# Fitting a minibinder to a MarR regulator

The binder covers a surface of helices and an adjoining strand and loop, where lysines and arginines surround a few hydrophobic side chains. This surface belongs to the target, a MarR family winged helix-turn-helix transcriptional regulator from Pseudomonas.

Target: MLDLKSTTTQQIAMEAFFFGYQAFTAKADEMLARRGLSRVHHRILFFIAKYPGLSMKELLGYLGVSKQALNTPLRQLLEMNLVQSLAAEDDKRKRLLGFTAEGAKLEQALRREQAKLLQRVFNEAGETAVSGWLQVNQTLGHSRQSGTVEG

Starting 93-residue binder: SSLRIVEIRLEKKSGDVSSSSFDDDDDDDGFPYYQLSEDGTKVSVLLMDDDGDLYSYDYDVKSMTVVVDGDTVTLTFDLESGDVLTLTLVPED

Co-folded model of the target and the binder:
Amino acid sequence: MLDLKSTTTQQIAMEAFFFGYQAFTAKADEMLARRGLSRVHHRILFFIAKYPGLSMKELLGYLGVSKQALNTPLRQLLEMNLVQSLAAEDDKRKRLLGFTAEGAKLEQALRREQAKLLQRVFNEAGETAVSGWLQVNQTLGHSRQSGTVEG
Amino acid sequence: SSLRIVEIRLEKKSGDVSSSSFDDDDDDDGFPYYQLSEDGTKVSVLLMDDDGDLYSYDYDVKSMTVVVDGDTVTLTFDLESGDVLTLTLVPED
Repeated sequence: MLDLKSTTTQQIAMEAFFFGYQAFTAKADEMLARRGLSRVHHRILFFIAKYPGLSMKELLGYLGVSKQALNTPLRQLLEMNLVQSLAAEDDKRKRLLGFTAEGAKLEQALRREQAKLLQRVFNEAGETAVSGWLQVNQTLGHSRQSGTVEG
Repeated sequence: SSLRIVEIRLEKKSGDVSSSSFDDDDDDDGFPYYQLSEDGTKVSVLLMDDDGDLYSYDYDVKSMTVVVDGDTVTLTFDLESGDVLTLTLVPED
């Protein structure tokens, strides 16, 4: 049985997180790099896929970054015709973010490759390990949302 | 290589002129940004406000002129309205 208060257990968990994340992102990073894109672009694509019609302000909130950190990667996605601006219903000049056809294809391809890796890893690790992994990661993810304002 | 807008100038048919300048160290780096339609008849200028919201100003284009002077690119749009839109661009750092 693991000792959850042990510093050895925590060190093993940190290393597993780093190497697991590295493996998880490796193929997607390669696919993005062929287009001159990086992990920040992937994070933008992820949130646009998750929240269709996302505003720029909402994207900043989800990413938890400054305008300076977001602006150039977002402009690049717009220039490459992977993301497009959409008119808001309540203000025709206000723009919301969505995929173009090419952007949707890219995000789907990235998602598909990550899903392939997860399927292989989940089959090898087994249901109990996957359930534990989901619970730990969902708990950790909720702590990251501590800055989220009420809706 | 990427170009960034450092000035947007709009000269109204009436003769009224408005302009905005954008510093290299502006916290809105990457914007403003423009898009020209495939057939060249429309241009959109995307701006970000202080709150981070993105806005578009759209114009119907009669003709466009490009002037390159050193690293500076000047796009001048004669608009169907009779107004003139000028974008001044320089390379990004």

Every structure and outcome here is a computed prediction, and none comes from an assay.

At the start, binder F31 and Y33 lie against the target helix bearing L78, and binder E92 forms a salt bridge with its R75. The binder's fifth strand pairs with target R93 and R95. Each mutant is compared with the parent, the best design so far, and all edits are to the binder.

## 1. Y33I, Q35E, D51L

Problem: Is this mutant predicted to bind more tightly than the parent?

Solution: No, predicted binding is essentially unchanged, and the parent stays. I33 still rests on target R75 and L78 but gives up tyrosine's contacts with E79. Positions 35 and 51 hardly reach the target either way. Two polar links to target K67 also go, so the contacts do not explain the tie.

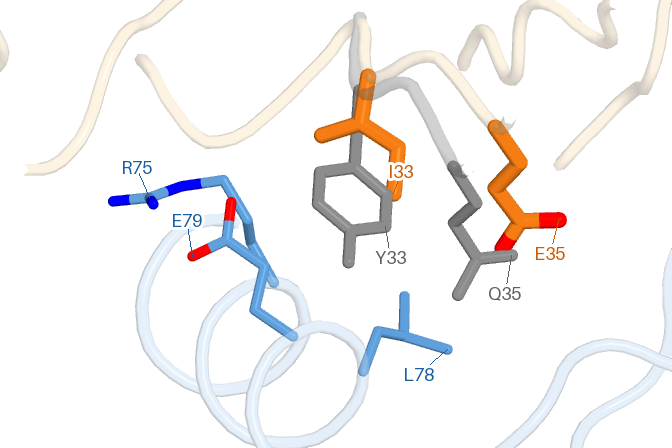
Y33I and Q35E beside target R75, L78 and E79, with old side chains gray, new ones orange and target residues blue. Here and below, any dashes link polar atoms that lie close in one sampled model; the text follows the consensus of the predictions, so the two can differ.

## 2. S56Q, E92D

Problem: True or false: these edits are predicted to favor binding.

Solution: False; the mutant fares worse and cannot be placed reliably on the target. In the parent, S56 pairs its backbone with target R93 and leans on R95. The shorter D92 might struggle to reach target R75, but either edit could be responsible.

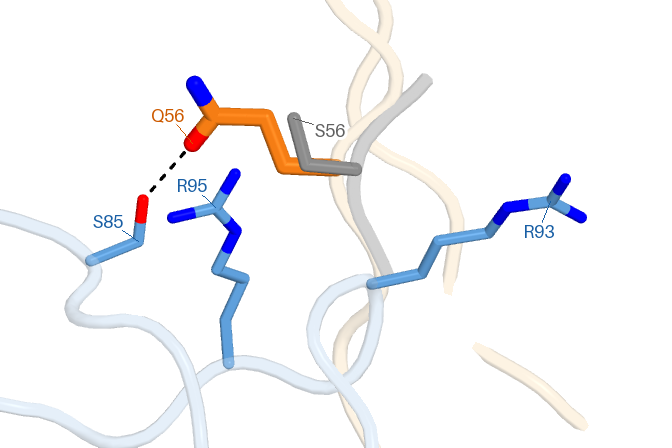
S56Q near target S85, R93 and R95.

## 3. G30V, S56R

Problem: Would one expect this mutant to bind less well than the parent?

Solution: Yes, weaker binding is expected, again without a trustworthy pose. Arginine at 56 plausibly repels target R93 and R95. Branched valine might also strain the loop where G30 offers a backbone hydrogen bond to target R75.

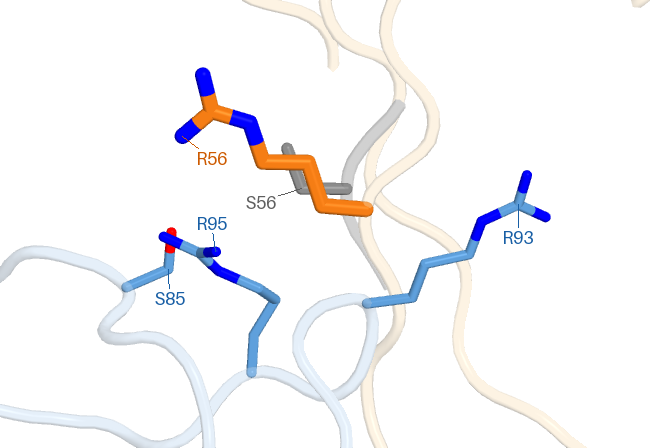
S56R near target S85, R93 and R95.

## 4. S20E, D27P, G52S

Problem: Does this mutant bind more tightly in the prediction?

Solution: Yes, far more tightly, and it becomes the parent. Where G52 only grazes the target, S52 packs against K57 and shares a backbone hydrogen bond with it, perhaps anchoring the fifth strand. P27 gives up aspartate's hold on target Q68 and N71, while position 20 makes no lasting contact. Binder L54 also gains target M56, and binder E92 gains T72. No edit can take sole credit.

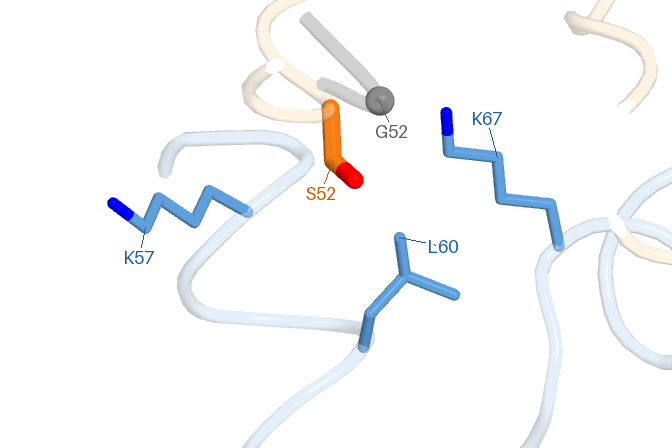
G52S near target K57, L60 and K67.

## 5. P27L, M48Q

Problem: True or false: this pair should favor modelled binding.

Solution: False; it disfavors modelled binding. Q48 gains a hydrogen bond to target N71 but loses methionine's packing on M56, suggesting that a hydrophobic side chain suits this spot. L27 leaves the target, and binder Y33 loses its contact with target L78.

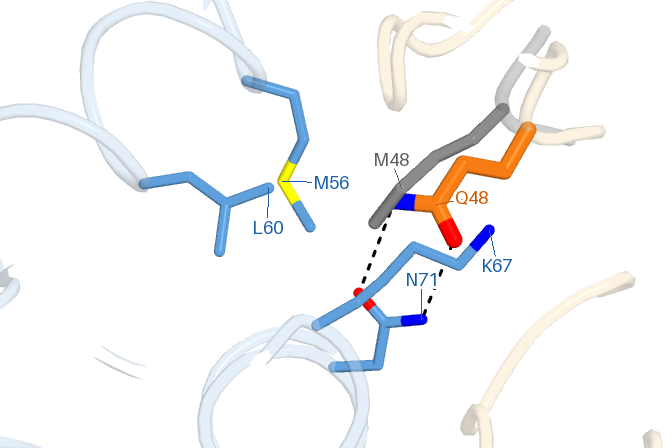
M48Q among target M56, L60, K67 and N71.

## 6. D50L, Y55H, E92N

Problem: Should we anticipate weaker binding than the parent's?

Solution: Yes, weaker binding is predicted. H55 keeps tyrosine's contacts with target R93 and K94, and L50 loses only a glancing touch on K67. The likelier cost is N92, which trades the salt bridge to target R75 for a neutral hydrogen bond and lets go of T72.

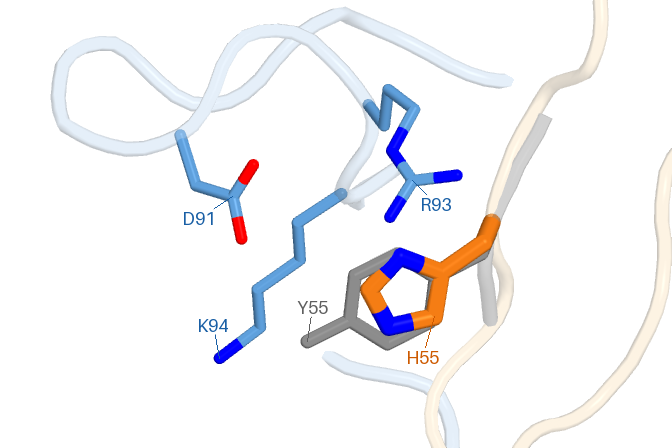
Y55H near target D91, R93 and K94.

## 7. L54A, Y57D

Problem: Is tighter binding predicted for this mutant?

Solution: No; predicted binding is weaker. A54 keeps its backbone bond to target R95 but no longer packs against it. D57 replaces an aromatic contact on target R93 with a salt bridge. Arginine offers a long stem and a flat tip to pack against, and the new charge pair apparently cannot repay the lost surface.

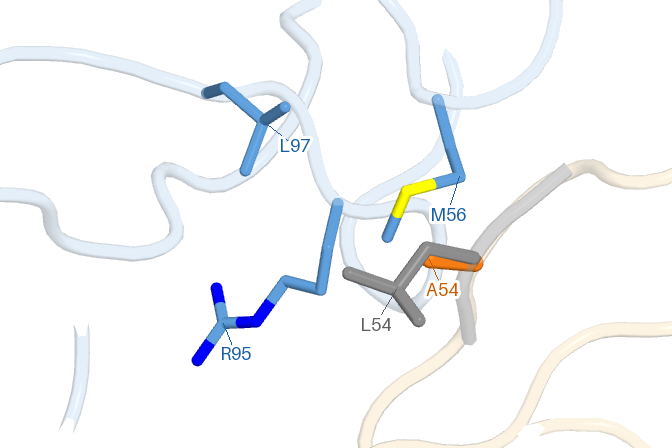
L54A near target M56, R95 and L97.

## 8. Y33L, L46V

Problem: True or false: the prediction favors these edits over the parent.

Solution: False; the mutant fares worse. Like isoleucine earlier, L33 keeps target R75 and L78 but loses E79. The shorter V46 withdraws from target S85, and binder L54 stops packing on R95. Since the isoleucine mutant held level, losing tyrosine may not be the whole cause.

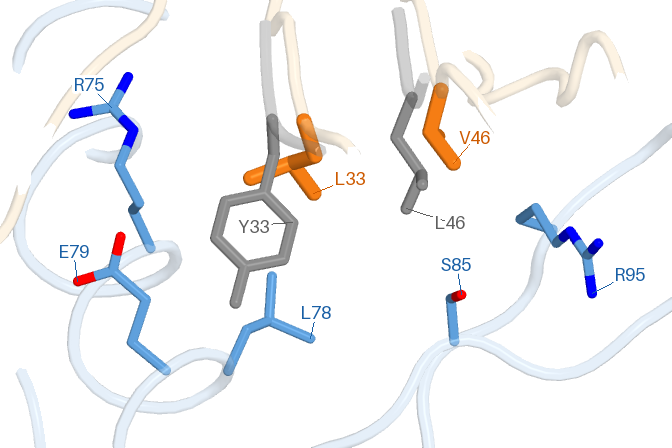
Y33L and L46V with target R75, L78, E79, S85 and R95.

## 9. S2T, E92R

Problem: Would one expect these edits to weaken binding?

Solution: Yes, weaker binding is expected. R92 sets a positive charge beside target R75, probably turning attraction into repulsion. T2 loses serine's hydrogen bond to target E79, and binder S52 releases target K57.

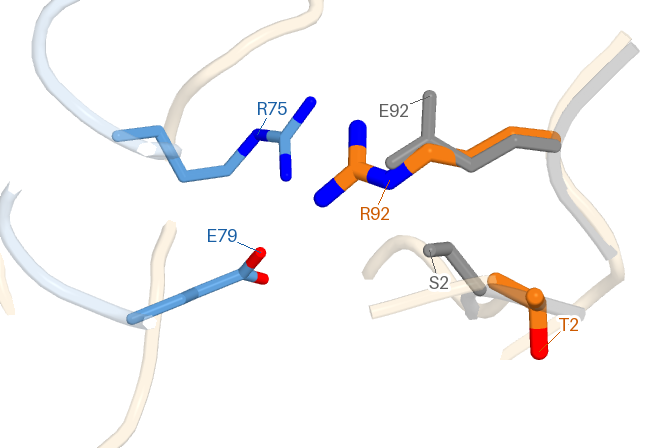
E92R and S2T near target R75 and E79, with the old binder laid onto the new pose.

## 10. D25L, S56N

Problem: Does this mutant bind more tightly than the parent when modelled?

Solution: No; modelled binding is far weaker, with no dependable pose. D25 only brushes target Q68 in the parent, whereas S56 sits in the strand pairing. Asparagine may fit poorly there, though removing an acid near this basic surface could also matter.

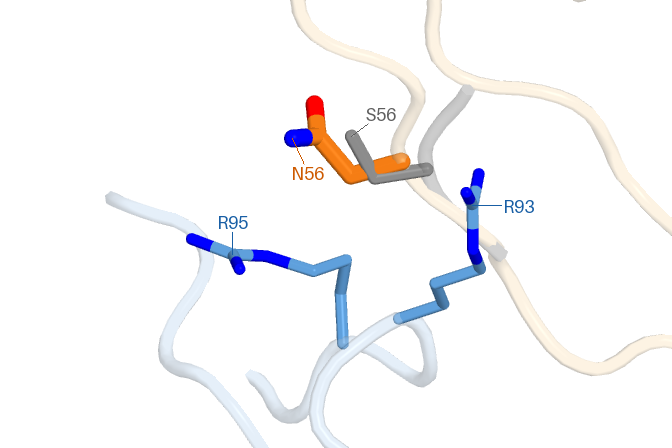
S56N near target R93 and R95.

## 11. D49Y, D51E, E92L

Problem: True or false: these edits improve predicted binding.

Solution: False; predicted binding falls sharply. L92 still packs on target T72 but can neither hydrogen-bond to it nor pair with R75, again pointing to the value of glutamate. Y49 and E51 lose only faint contacts with target K67 and K57.

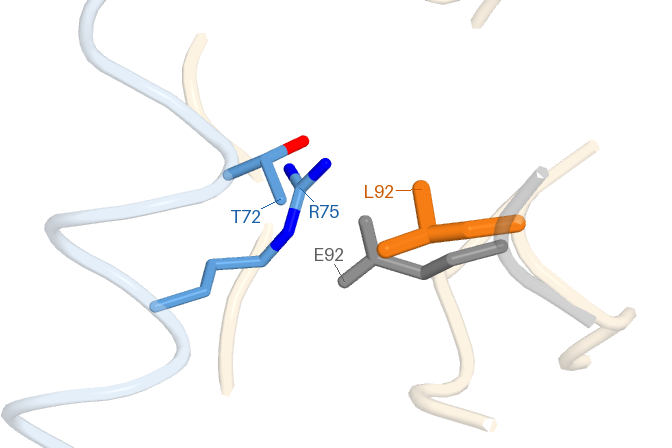
E92L near target T72 and R75.

## 12. D29S, S56E

Problem: Would one anticipate poorer binding from this mutant?

Solution: No; better binding is predicted, and this becomes the parent. E56 keeps the backbone pairing with target R93 and forms a salt bridge to R95, while binder D58 loses its own. Because the similarly sized glutamine appears in a weaker mutant, charge seems to matter. S29 touches the target only lightly, but nearby P27 gains backbone bonds to target K67 and Q68, so either edit may contribute.

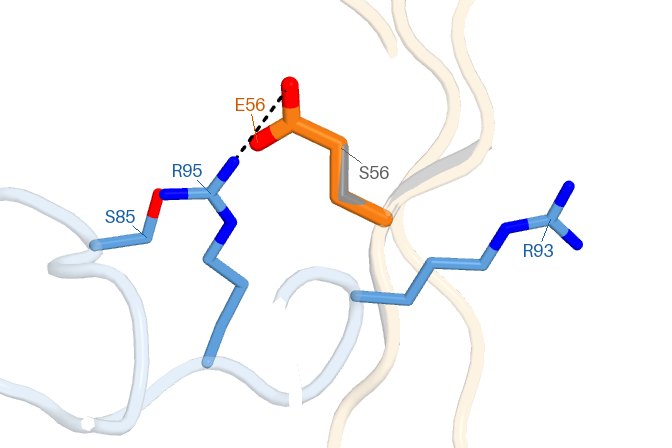
S56E near target S85, R93 and R95.

## 13. E7K, G30N, D53E

Problem: Is this mutant computed to bind more tightly than the parent?

Solution: Yes, computed binding is tighter, and all three edits carry forward. E53 keeps the salt bridge to target K94 and, one carbon longer, also packs on K57. N30 exchanges glycine's backbone bond to target N71 for a hydrogen bond to K67. Position 7 stays clear of the target, and binder L46 settles against target S85. The individual contributions remain unresolved.

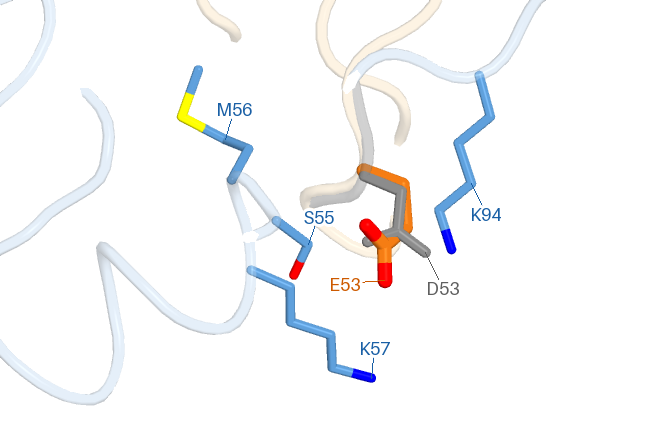
D53E among target S55, M56, K57 and K94.

## 14. L3Y, S18G, S19L

Problem: True or false: this trio favors binding in the prediction.

Solution: False; it strongly disfavors predicted binding. Y3 merely skims target R75, as leucine does, and positions 18 and 19 lie off the interface. Yet binder D24 and P27 lose their backbone bonds to the target's K67–Q68 segment. Perhaps altering the binder's first two strands shifts the loop that follows.

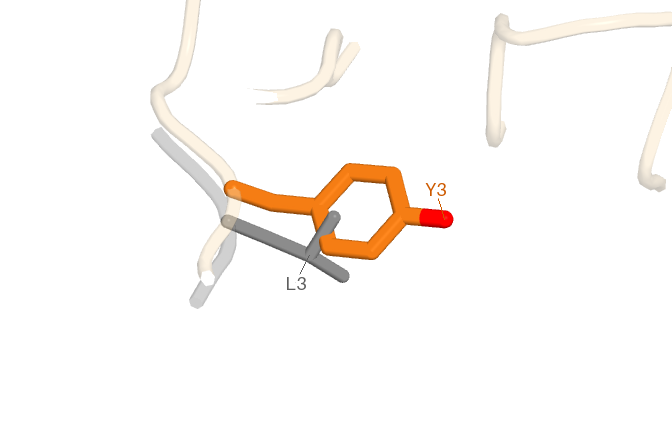
Close-up of L3Y, with no target residue near enough to draw.

## 15. L3Y, E38K

Problem: Is this mutant expected to bind less well than the parent?

Solution: Yes, much weaker binding is expected. Y3 gains a backbone hydrogen bond to target R75, but binder F31 leaves target M56, L74 and R75 and meets Q68. That displacement may be the cost. K38 makes no lasting contact, although it lessens the binder's negative charge.

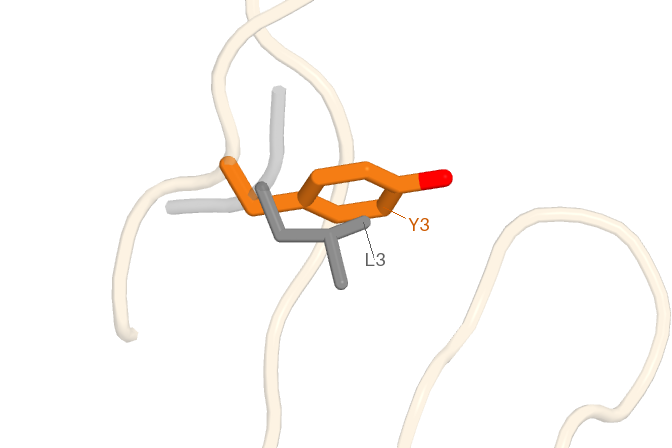
Close-up of L3Y, with the target too distant to draw.

## 16. L3Y, K12L, K13A

Problem: Do these edits tighten predicted binding?

Solution: No; predicted binding is weaker. Y3 again only grazes target R75, positions 12 and 13 stay off the target, and binder M48 loses target L60. The contacts explain little, but recurring losses cast suspicion on L3Y.

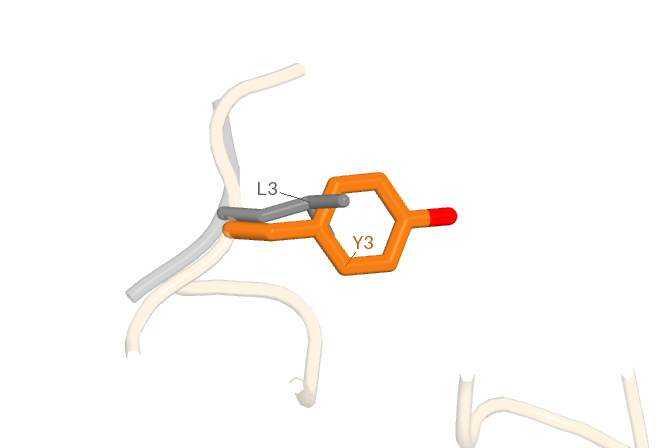
Close-up of L3Y, without target residues in range.

## 17. K12L, T88I

Problem: True or false: these edits would favor modelled binding.

Solution: False; modelled binding is far weaker. Neither position contacts the target steadily, before or after. Binder D24 and P27 lose their backbone bonds around target Q68, and new polar links, including binder E20 to target R93, apparently do not compensate. The effect is presumably indirect.

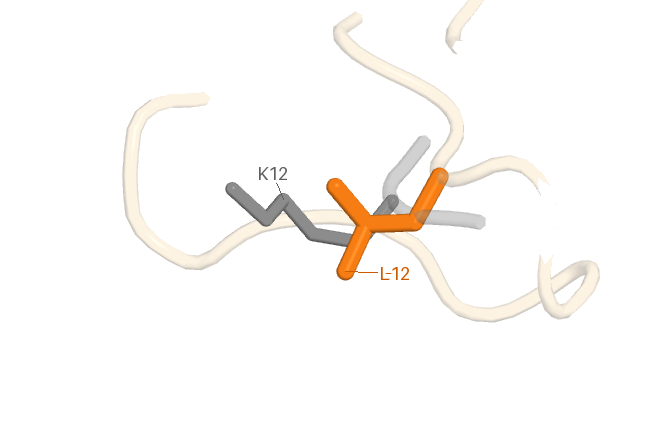
Close-up of K12L, with no target residue nearby.

## What this target wants

The best design is mutant 13, which carries E7K, S20E, D27P, D29S, G30N, G52S, D53E and S56E. It has a confidently modelled interface and is predicted to bind far better than the start.

Final binder: SSLRIVKIRLEKKSGDVSSESFDDDDPDSNFPYYQLSEDGTKVSVLLMDDDSELYEYDYDVKSMTVVVDGDTVTLTFDLESGDVLTLTLVPED

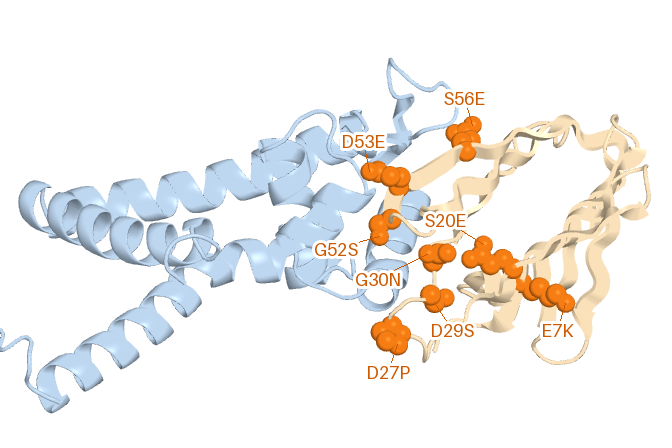
The final complex, with the target pale blue, the binder pale orange and side chains that differ from the start as orange spheres.

The predictions favor glutamates facing the target's basic residues: binder E53 at K94, E56 at R95 and E92 at R75. They also favor a fifth strand held by backbone bonds from binder S52, L54 and E56, and a loop whose D24, P27 and N30 grip target K67 and Q68.

Substantial hydrophobic or aromatic side chains complete the preferred surface. Binder F31 and Y33 cover target L78, M48 and L54 cover M56, L46 meets S85, and Y55 and Y57 rest on R93.

The predictions argue against amides or arginine at binder position 56, replacing E92, making 48 polar, shrinking 46 or 54, and tyrosine at 3. New hydrophobic residues away from the interface also accompany losses. Because edits always come in groups, each of these preferences remains an inference.